Substitutions in a minibinder against a CoA-binding protein

The target is a CoA-binding protein from Falsigemmobacter.

Target sequence: MQNSKENSIDQAISAAGVVAVVGFSANADRPVWGVSQYLQAAGLRIIPVNPGLAGQVLMGEKVYASLSEIPAEIPVDTVDVFRRSDQVPAIAAEAIAHLPYLRTLWLQMGVTSPEARALSEEKGVIFVEDRCLKVEHRLRAV

Starting minibinder sequence: NYRRIMIIILKIMLERLDDMLVRLQRALARAKNEKVRILIRIMIRGVRKMYDEVYRELERLLQ

Folding the sequences together gives this model.
């Protein structure tokens, strides 16, 4: 039987429908590209977020400069973060403040934040860190 | 160019490690023998560790 961390990952994946990808990149060599491609092929809607790419259309979606610029009508339930750990507290605060459907804050491999964990838990947002959403999704899509 | 070749190899390794994790999980779901299940779990932990190391090295080279 998996521990409570794995149960949270199960809940996050089963509830995921619209994923905002912070740190999105058009460079196909970056893991964020392959993760985003996998998730979209699996039926999830991918909302790319990167100020340097803002205004382009990638993954069939407009790239937004920030989470707060995503229209509230887009029901982002999951934020998947490919940024340095020291950038995460601001991203977490923005996500929680501006995304009315947010259910999960997911930090990718090598990304951790005690501050973001505390804020997420206080606000009832599922928090995952140091895990790859593609890998965990594939493991559960048997 | 060494760096470019390494990036290609690390990308290939990530894809294969990802596939291996899925195959091991499927094998675990089917396994009935407790000793076999324990071995598969050990293998999954090892593959996750290798995935993490390859992922981090790929990110380092792309900086």
């Amino acid at each position: 039987m998996q521990n409570s961390k794995e149960n949270s990952i199960d809940q996050a994946i089963s509830a995921a429908g619209v994923v905002a990808v912070v740190g999105f990149s058009a460079n196909a060599d970056r893991p964020v590209w392959g993760v985003s491609q996998y998730l979209q092929a699996a039926g999830l809607r991918i909302i790319p977020v990167n100020p340097g790419l803002a205004g382009q259309v990638l993954m069939g979606e407009k790239v937004y400069a920030s989470l707060s610029e995503i229209p509230a009508e887009i029901p982002v339930d999951t934020v998947d973060v490919f940024r340095r750990s020291d950038q995460v507290p601001a991203i977490a605060a923005e996500a929680i403040a501006h995304l009315p459907y947010l259910r999960t804050l997911w930090l990718q491999m090598g990304v951790t934040s005690p501050e973001a964990r505390a804020l997420s838990e206080e606000k009832g947002v599922i928090f995952v860190e140091d895990r790859c959403l593609k890998v965990e999704h594939r493991l559960r899509a048997v | 160019n060494y760096r470019r070749i390494m990036i290609i190899i690390l990308k290939i390794m990530l894809e294969r490690l990802d596939d291996m994790l899925v195959r091991l999980q499927r094998a675990l779901a089917r396994a009935k023998n407790e000793k076999v299940r324990i071995l598969i779990r050990i293998m999954i932990r090892g593959v996750r560790k290798m995935y993490d190391e390859v992922y981090r090295e790929l990110e380092r080279l792309l900086q």

All structures and binding effects here are computed rather than measured, and they may be mistaken.

The first variant changes the binder's tyrosine 55 to tryptophan, in helix 2, and ranks far higher than the starting design. Tyrosine rests against the target's Pro31 and Met109. Tryptophan keeps these neighbours and also reaches Val35, Phe82, Gln108 and Cys132. Its larger ring system probably fills a mostly nonpolar pocket that tyrosine only partly occupies. This variant becomes the working design.

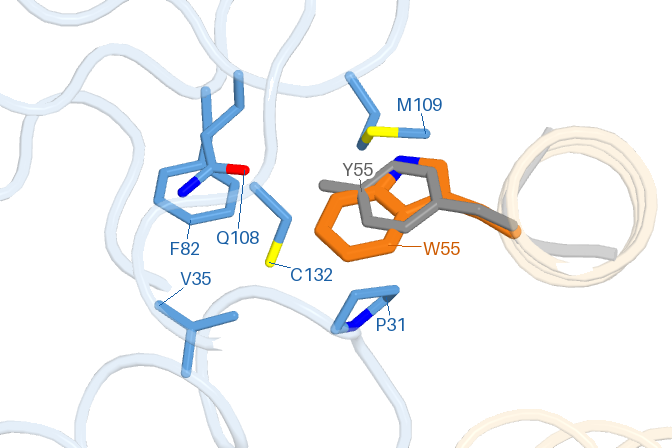
Tyrosine 55 to tryptophan, with the old side chain in gray, the new one in orange, and target residues Pro31, Val35, Phe82, Gln108, Met109 and Cys132 in blue. Dashes in these pictures mark polar contacts in a single prediction; some don't hold up in repeat predictions, and the text doesn't count them.

The next variant combines aspartate 18 to glutamate in helix 1 with tryptophan 55 to phenylalanine and arginine 56 to histidine in helix 2. It is expected to be a much weaker binder than the working design. Binder Glu18 preserves the salt bridges to target Lys134 and Arg138, and position 56 stays at the fringe of the interface. Binder Phe55, however, holds on to only Pro31 of the target pocket. Emptying that pocket is the likeliest cause, though the substitutions are not separated here. None is kept.

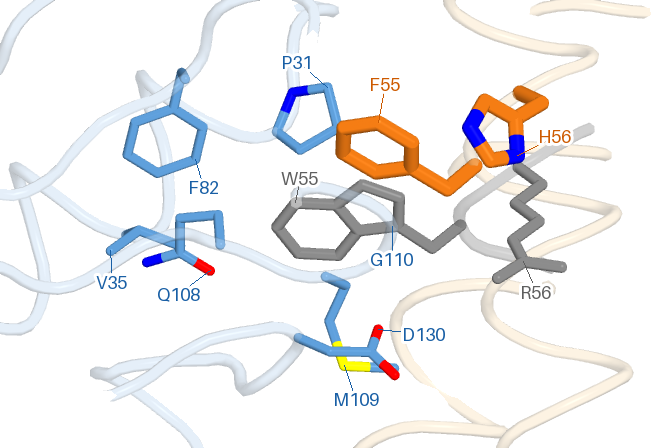
Tryptophan 55 to phenylalanine and arginine 56 to histidine, with target residues including Pro31, Phe82, Met109, Gly110 and Asp130.

Changing glutamine 63 to aspartate, at the binder's C-terminal tip, is predicted to boost binding. Glutamine only grazes the target's Arg30, whereas aspartate forms a salt bridge with it. The gain plausibly comes from giving that positive side chain a negative partner. Asp63 joins the working design.

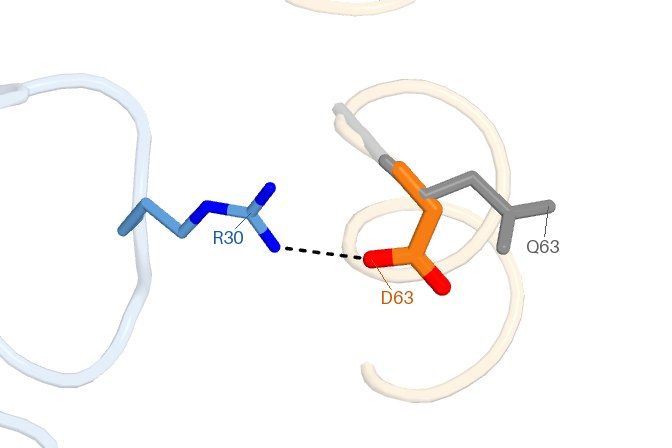
Glutamine 63 to aspartate, beside target Arg30.

A variant with leucine 21 to glutamate and glutamine 25 to isoleucine in helix 1, plus aspartate 52 to leucine in helix 2, ranks far lower. Binder Glu21 brings a negative charge near target Glu136, while binder Ile25 still lies against target Leu139. Binder Leu52 meets target Met109 and Gly110 and removes a like-charge pairing with Asp130. Contacts shift elsewhere too: some appear along helix 1, but binder Tyr51 loses target Val35 and binder Trp55 loses target Cys132. Repulsion at position 21 may contribute, although no single substitution can be blamed. The working design stays as it is.

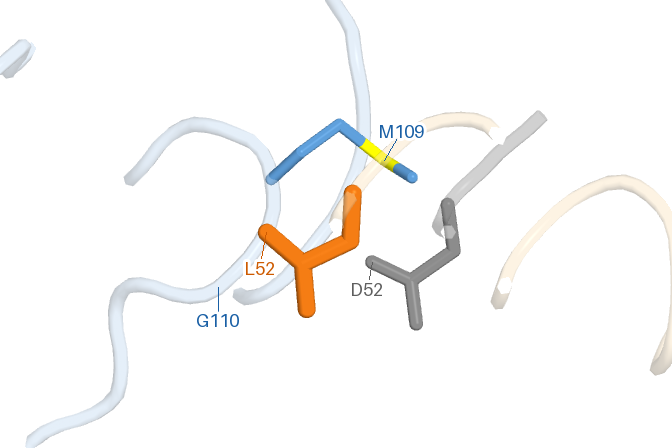
Aspartate 52 to leucine, with target Met109 and Gly110.

With aspartate 52 to lysine alone, the design is expected to be a stronger binder. Both side chains lie against target Met109, but aspartate puts a negative charge close to target Asp130, and lysine makes a salt bridge there instead. Reversing the charge appears to turn repulsion into attraction without sacrificing packing. Lys52 is carried forward.

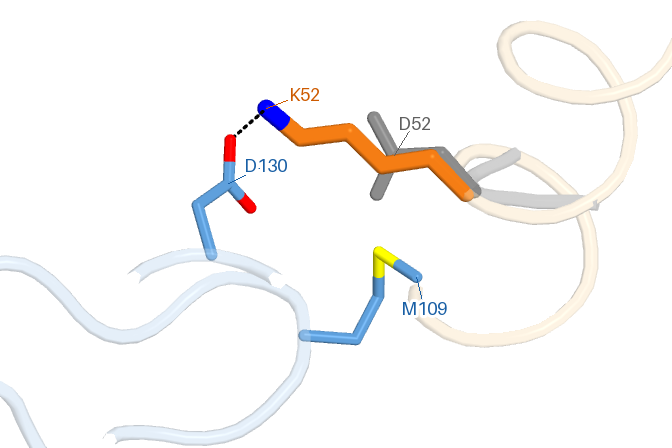
Aspartate 52 to lysine, with target Met109 and Asp130.

Leucine 21 to methionine in helix 1, together with tyrosine 51 to phenylalanine and leucine 61 to isoleucine in helix 2, leaves the ranking about the same. Binder Met21 sits more fully against target Val135, and binder Phe51 keeps tyrosine's contacts with target Met109 and Val135. Position 61 has no lasting contact with the target in either form. Unless opposing effects cancel, the tyrosine hydroxyl seems dispensable. These substitutions are not adopted.

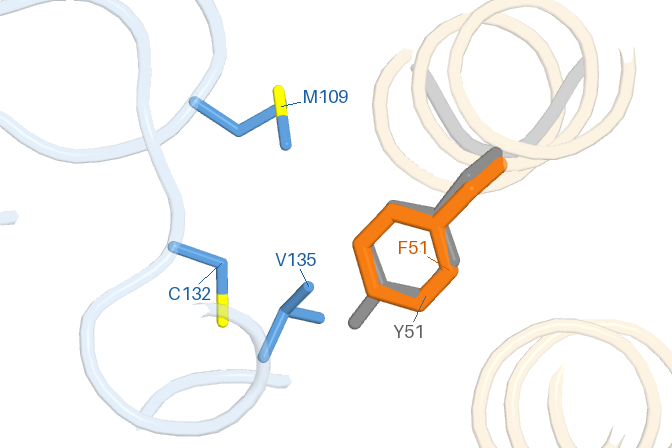
Tyrosine 51 to phenylalanine, with target Met109, Cys132 and Val135.

Changing arginine 48 to lysine, in helix 2, is predicted to diminish binding. Arginine forms a salt bridge with target Glu136 despite lying near the positive Arg131. Lysine merely brushes Glu136 and Leu139. The charge is the same, so arginine's longer reach and broad guanidinium group probably make the difference. The working design keeps Arg48.

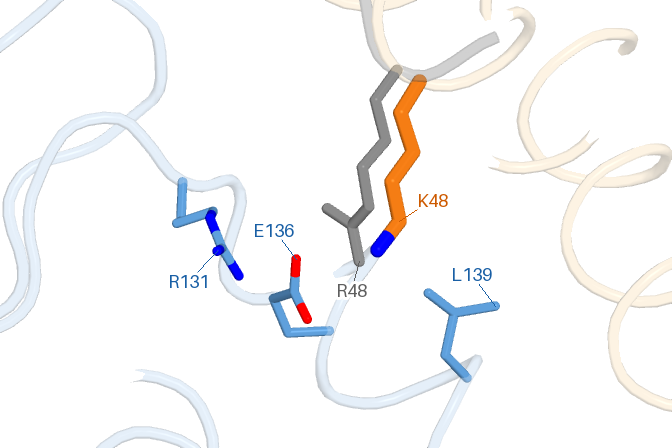
Arginine 48 to lysine, with target Arg131, Glu136 and Leu139.

Aspartate 18 to alanine, in helix 1, has little effect on predicted binding. Alanine gives up the salt bridges to target Lys134 and Arg138, but binder Glu15 now pairs with Lys134, which may compensate. A salt bridge in a model can be expendable when other charges are nearby to take over. Asp18 stays.

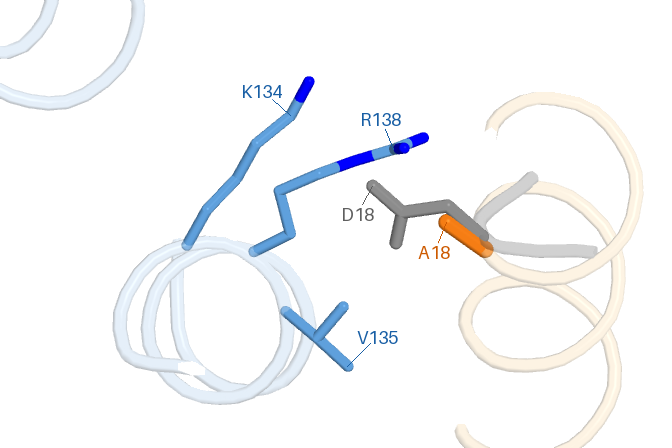
Aspartate 18 to alanine, with target Lys134, Val135 and Arg138.

The variant carrying isoleucine 8 to glutamate, early in helix 1, ranks about level with the working design. Isoleucine does not consistently touch the target, while glutamate comes close to the similarly charged target Asp29. No penalty is evident, perhaps because water screens the charges. The substitution is set aside.

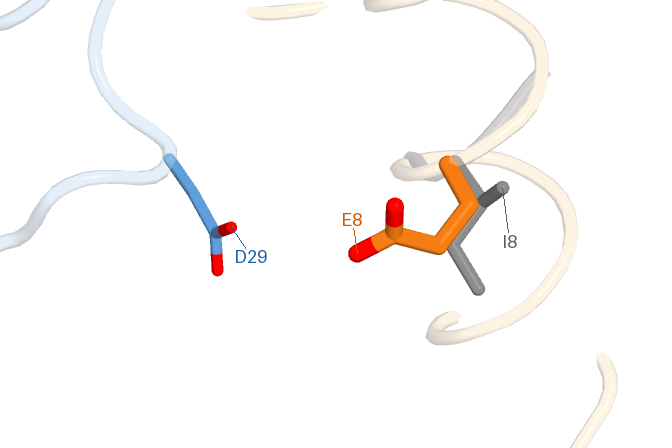
Isoleucine 8 to glutamate, near target Asp29.

Arginine 37 to isoleucine, in helix 2, is expected to leave binding essentially unchanged. Neither side chain engages the target, which fits the result. The salt bridge from binder Asp18 to target Lys134 disappears in this model, again suggesting that it matters little. The working design retains Arg37.

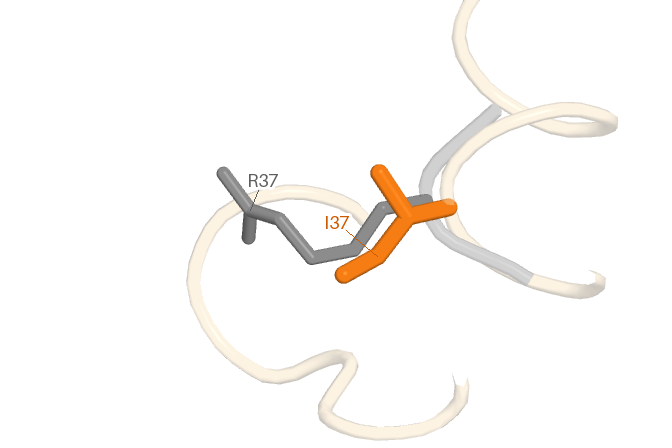
Arginine 37 to isoleucine, with no target residue near enough to be drawn.

On its own, glutamine 25 to isoleucine in helix 1 ranks lower. Both residues lie against target Leu139, so the contacts do not explain the drop. The result suggests that this substitution contributed to the decline when it was combined with changes at positions 21 and 52, and it shows that a nonpolar target residue does not always favor a more nonpolar partner. Gln25 remains.

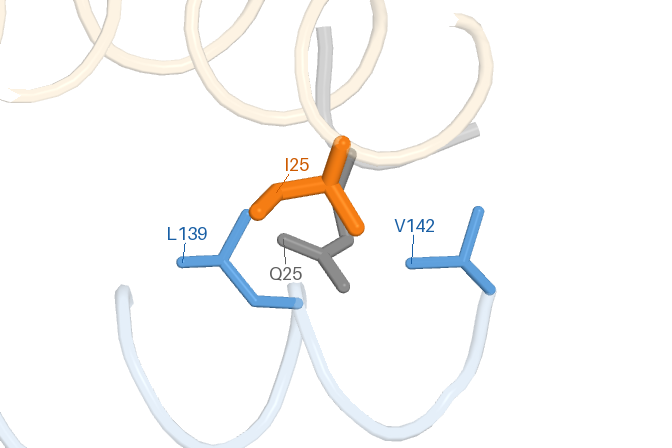
Glutamine 25 to isoleucine, with target Leu139 and Val142.

Changing leucine 62 to glycine, at the end of helix 2, is expected to give a weaker binder. Leucine rests on target Asp29 and Arg30, and its backbone forms a hydrogen bond to Arg30. Glycine hardly reaches Arg30, and the neighbouring binder Asp63 loses its salt bridge, although binder Lys11 gains a hydrogen bond to the backbone of target Ala28. Flexible and lacking a side chain, glycine probably loosens this end of the helix. It is not kept.

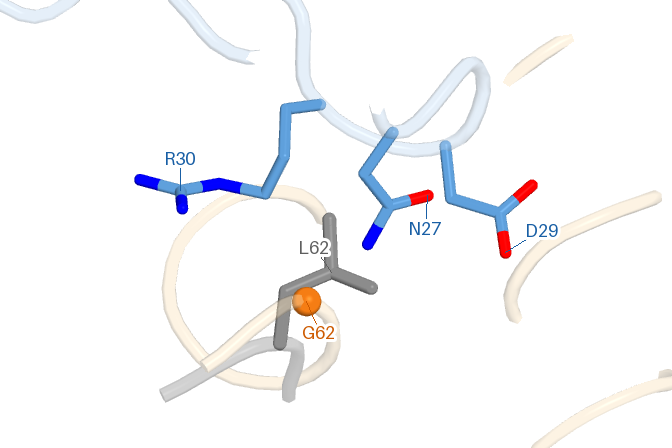
Leucine 62 to glycine, with target Asn27, Asp29 and Arg30.

At the same position, leucine 62 to asparagine ranks about the same as the working design. Asparagine preserves leucine's contacts with target Asp29 and Arg30 and adds a hydrogen bond to the Asp29 backbone. The position thus seems to need a side chain that can lie against this target loop, whether polar or nonpolar. With no clear gain, Leu62 stays.

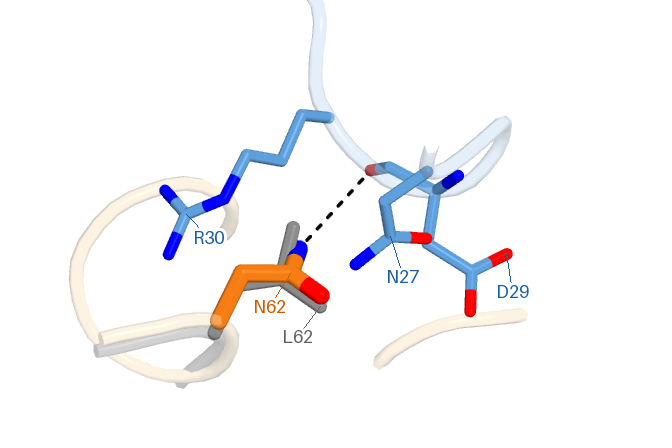
Leucine 62 to asparagine, with target Asn27, Asp29 and Arg30.

Another variant joins arginine 26 to isoleucine in helix 1 with tyrosine 51 to phenylalanine and glutamate 59 to leucine in helix 2, and is predicted to boost binding. Each new binder residue inherits its predecessor's packing: Ile26 on target Val142, Phe51 on target Met109 and Val135, and Leu59 on target Pro31. Target Arg30 loses its salt bridge to binder position 59 and its hydrogen bond to the backbone of binder Leu62. A better match between nonpolar surfaces may outweigh those losses, but the credit belongs to the set. All three substitutions enter the working design.

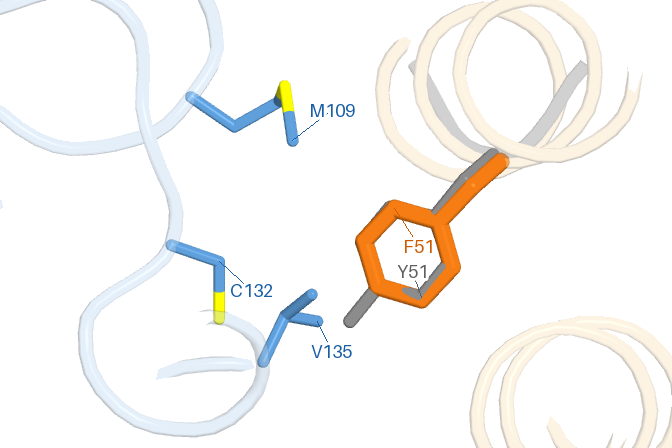
Tyrosine 51 to phenylalanine, beside target Met109, Cys132 and Val135.

Arginine 56 to leucine, in helix 2, makes no appreciable difference to the ranking. Arginine has no persistent target contact in the working design, and leucine only skims target Met109 and Gly110, probably burying too little surface to matter. Arg56 is retained.

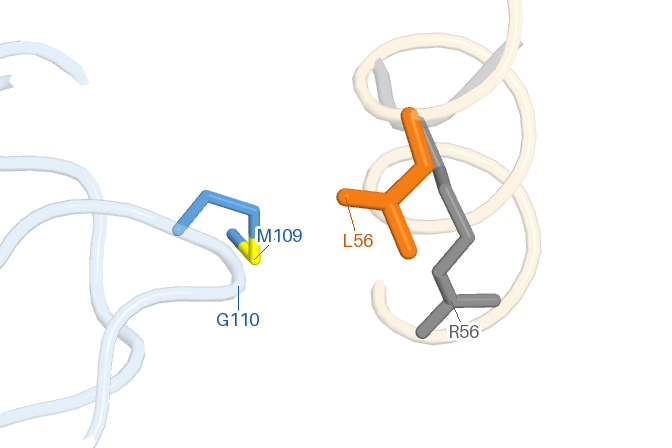
Arginine 56 to leucine, with target Met109 and Gly110.

Changing tryptophan 55 to tyrosine restores the starting residue and is predicted to diminish binding sharply. In the working design, tryptophan nestles among target Pro31, Phe82, Gln108, Met109 and Cys132 and makes a hydrogen bond to the Met109 backbone. The tyrosine variant cannot be placed reliably on the target, so its contacts are unknown. The other accumulated substitutions apparently cannot make up for losing this anchor. Trp55 stays.

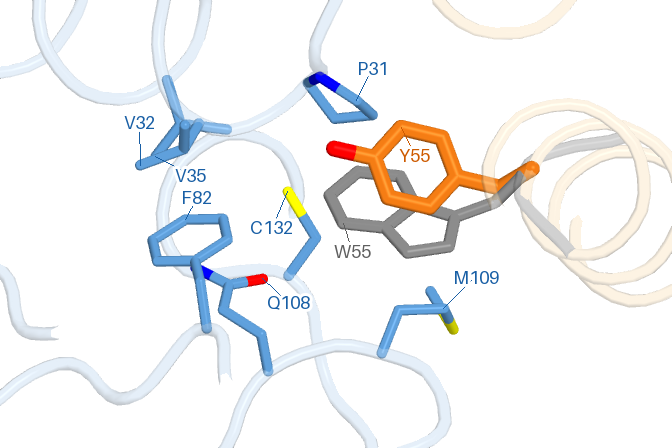
Tryptophan 55 to tyrosine, with the variant laid onto the working design's pose among target residues including Pro31, Phe82, Gln108, Met109 and Cys132.

Leucine 21 to phenylalanine, in helix 1, ranks far lower. Leucine lightly touches target Val135 and Leu139, and phenylalanine presses against both, so lost packing there is not the explanation. The rigid ring may be too bulky for the space, which would fit the apparent tolerance of flexible methionine. More contact need not mean a better fit, and Leu21 is kept.

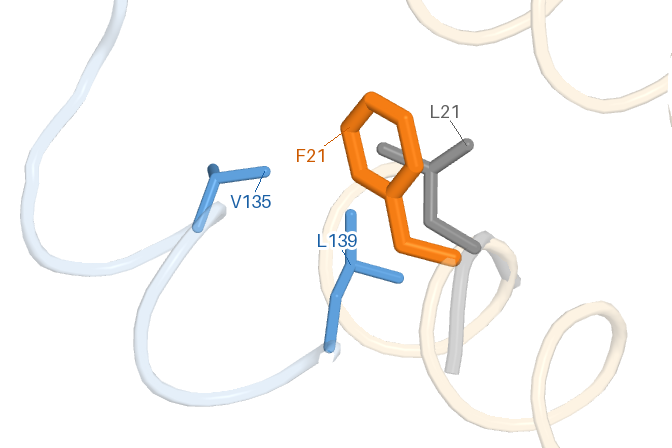
Leucine 21 to phenylalanine, with target Val135 and Leu139.

The working design at this point is the best overall. It carries arginine 26 to isoleucine, tyrosine 51 to phenylalanine, aspartate 52 to lysine, tyrosine 55 to tryptophan, glutamate 59 to leucine and glutamine 63 to aspartate. It ranks far higher than the starting design, and its interface is predicted with confidence.

Final sequence: NYRRIMIIILKIMLERLDDMLVRLQIALARAKNEKVRILIRIMIRGVRKMFKEVWRELLRLLD

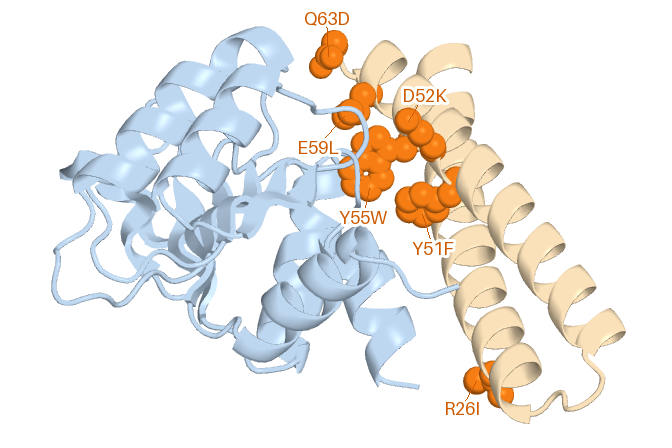
The whole final complex, with the target in pale blue, the binder in pale orange, and the side chains that differ from the start as orange spheres.

Against this target, the predictions favor above all a tryptophan at binder position 55, filling the pocket lined by target Pro31, Phe82, Gln108, Met109 and Cys132. They also favor nonpolar residues at binder positions 26, 51 and 59, taken as a group, against target Val142, Met109, Val135 and Pro31. Around this packing they favor complementary charges: binder Arg48 for target Glu136, binder Lys52 for target Asp130, and binder Asp63 for target Arg30. Binder position 21 does well with leucine, 25 with glutamine, and 62 with leucine or asparagine, while the single substitutions tried at 8, 18, 37 and 56 matter little. In the binder, the predictions argue against a smaller aromatic ring at 55, phenylalanine and possibly a negative charge at 21, isoleucine at 25, lysine at 48, aspartate at 52 and glycine at 62.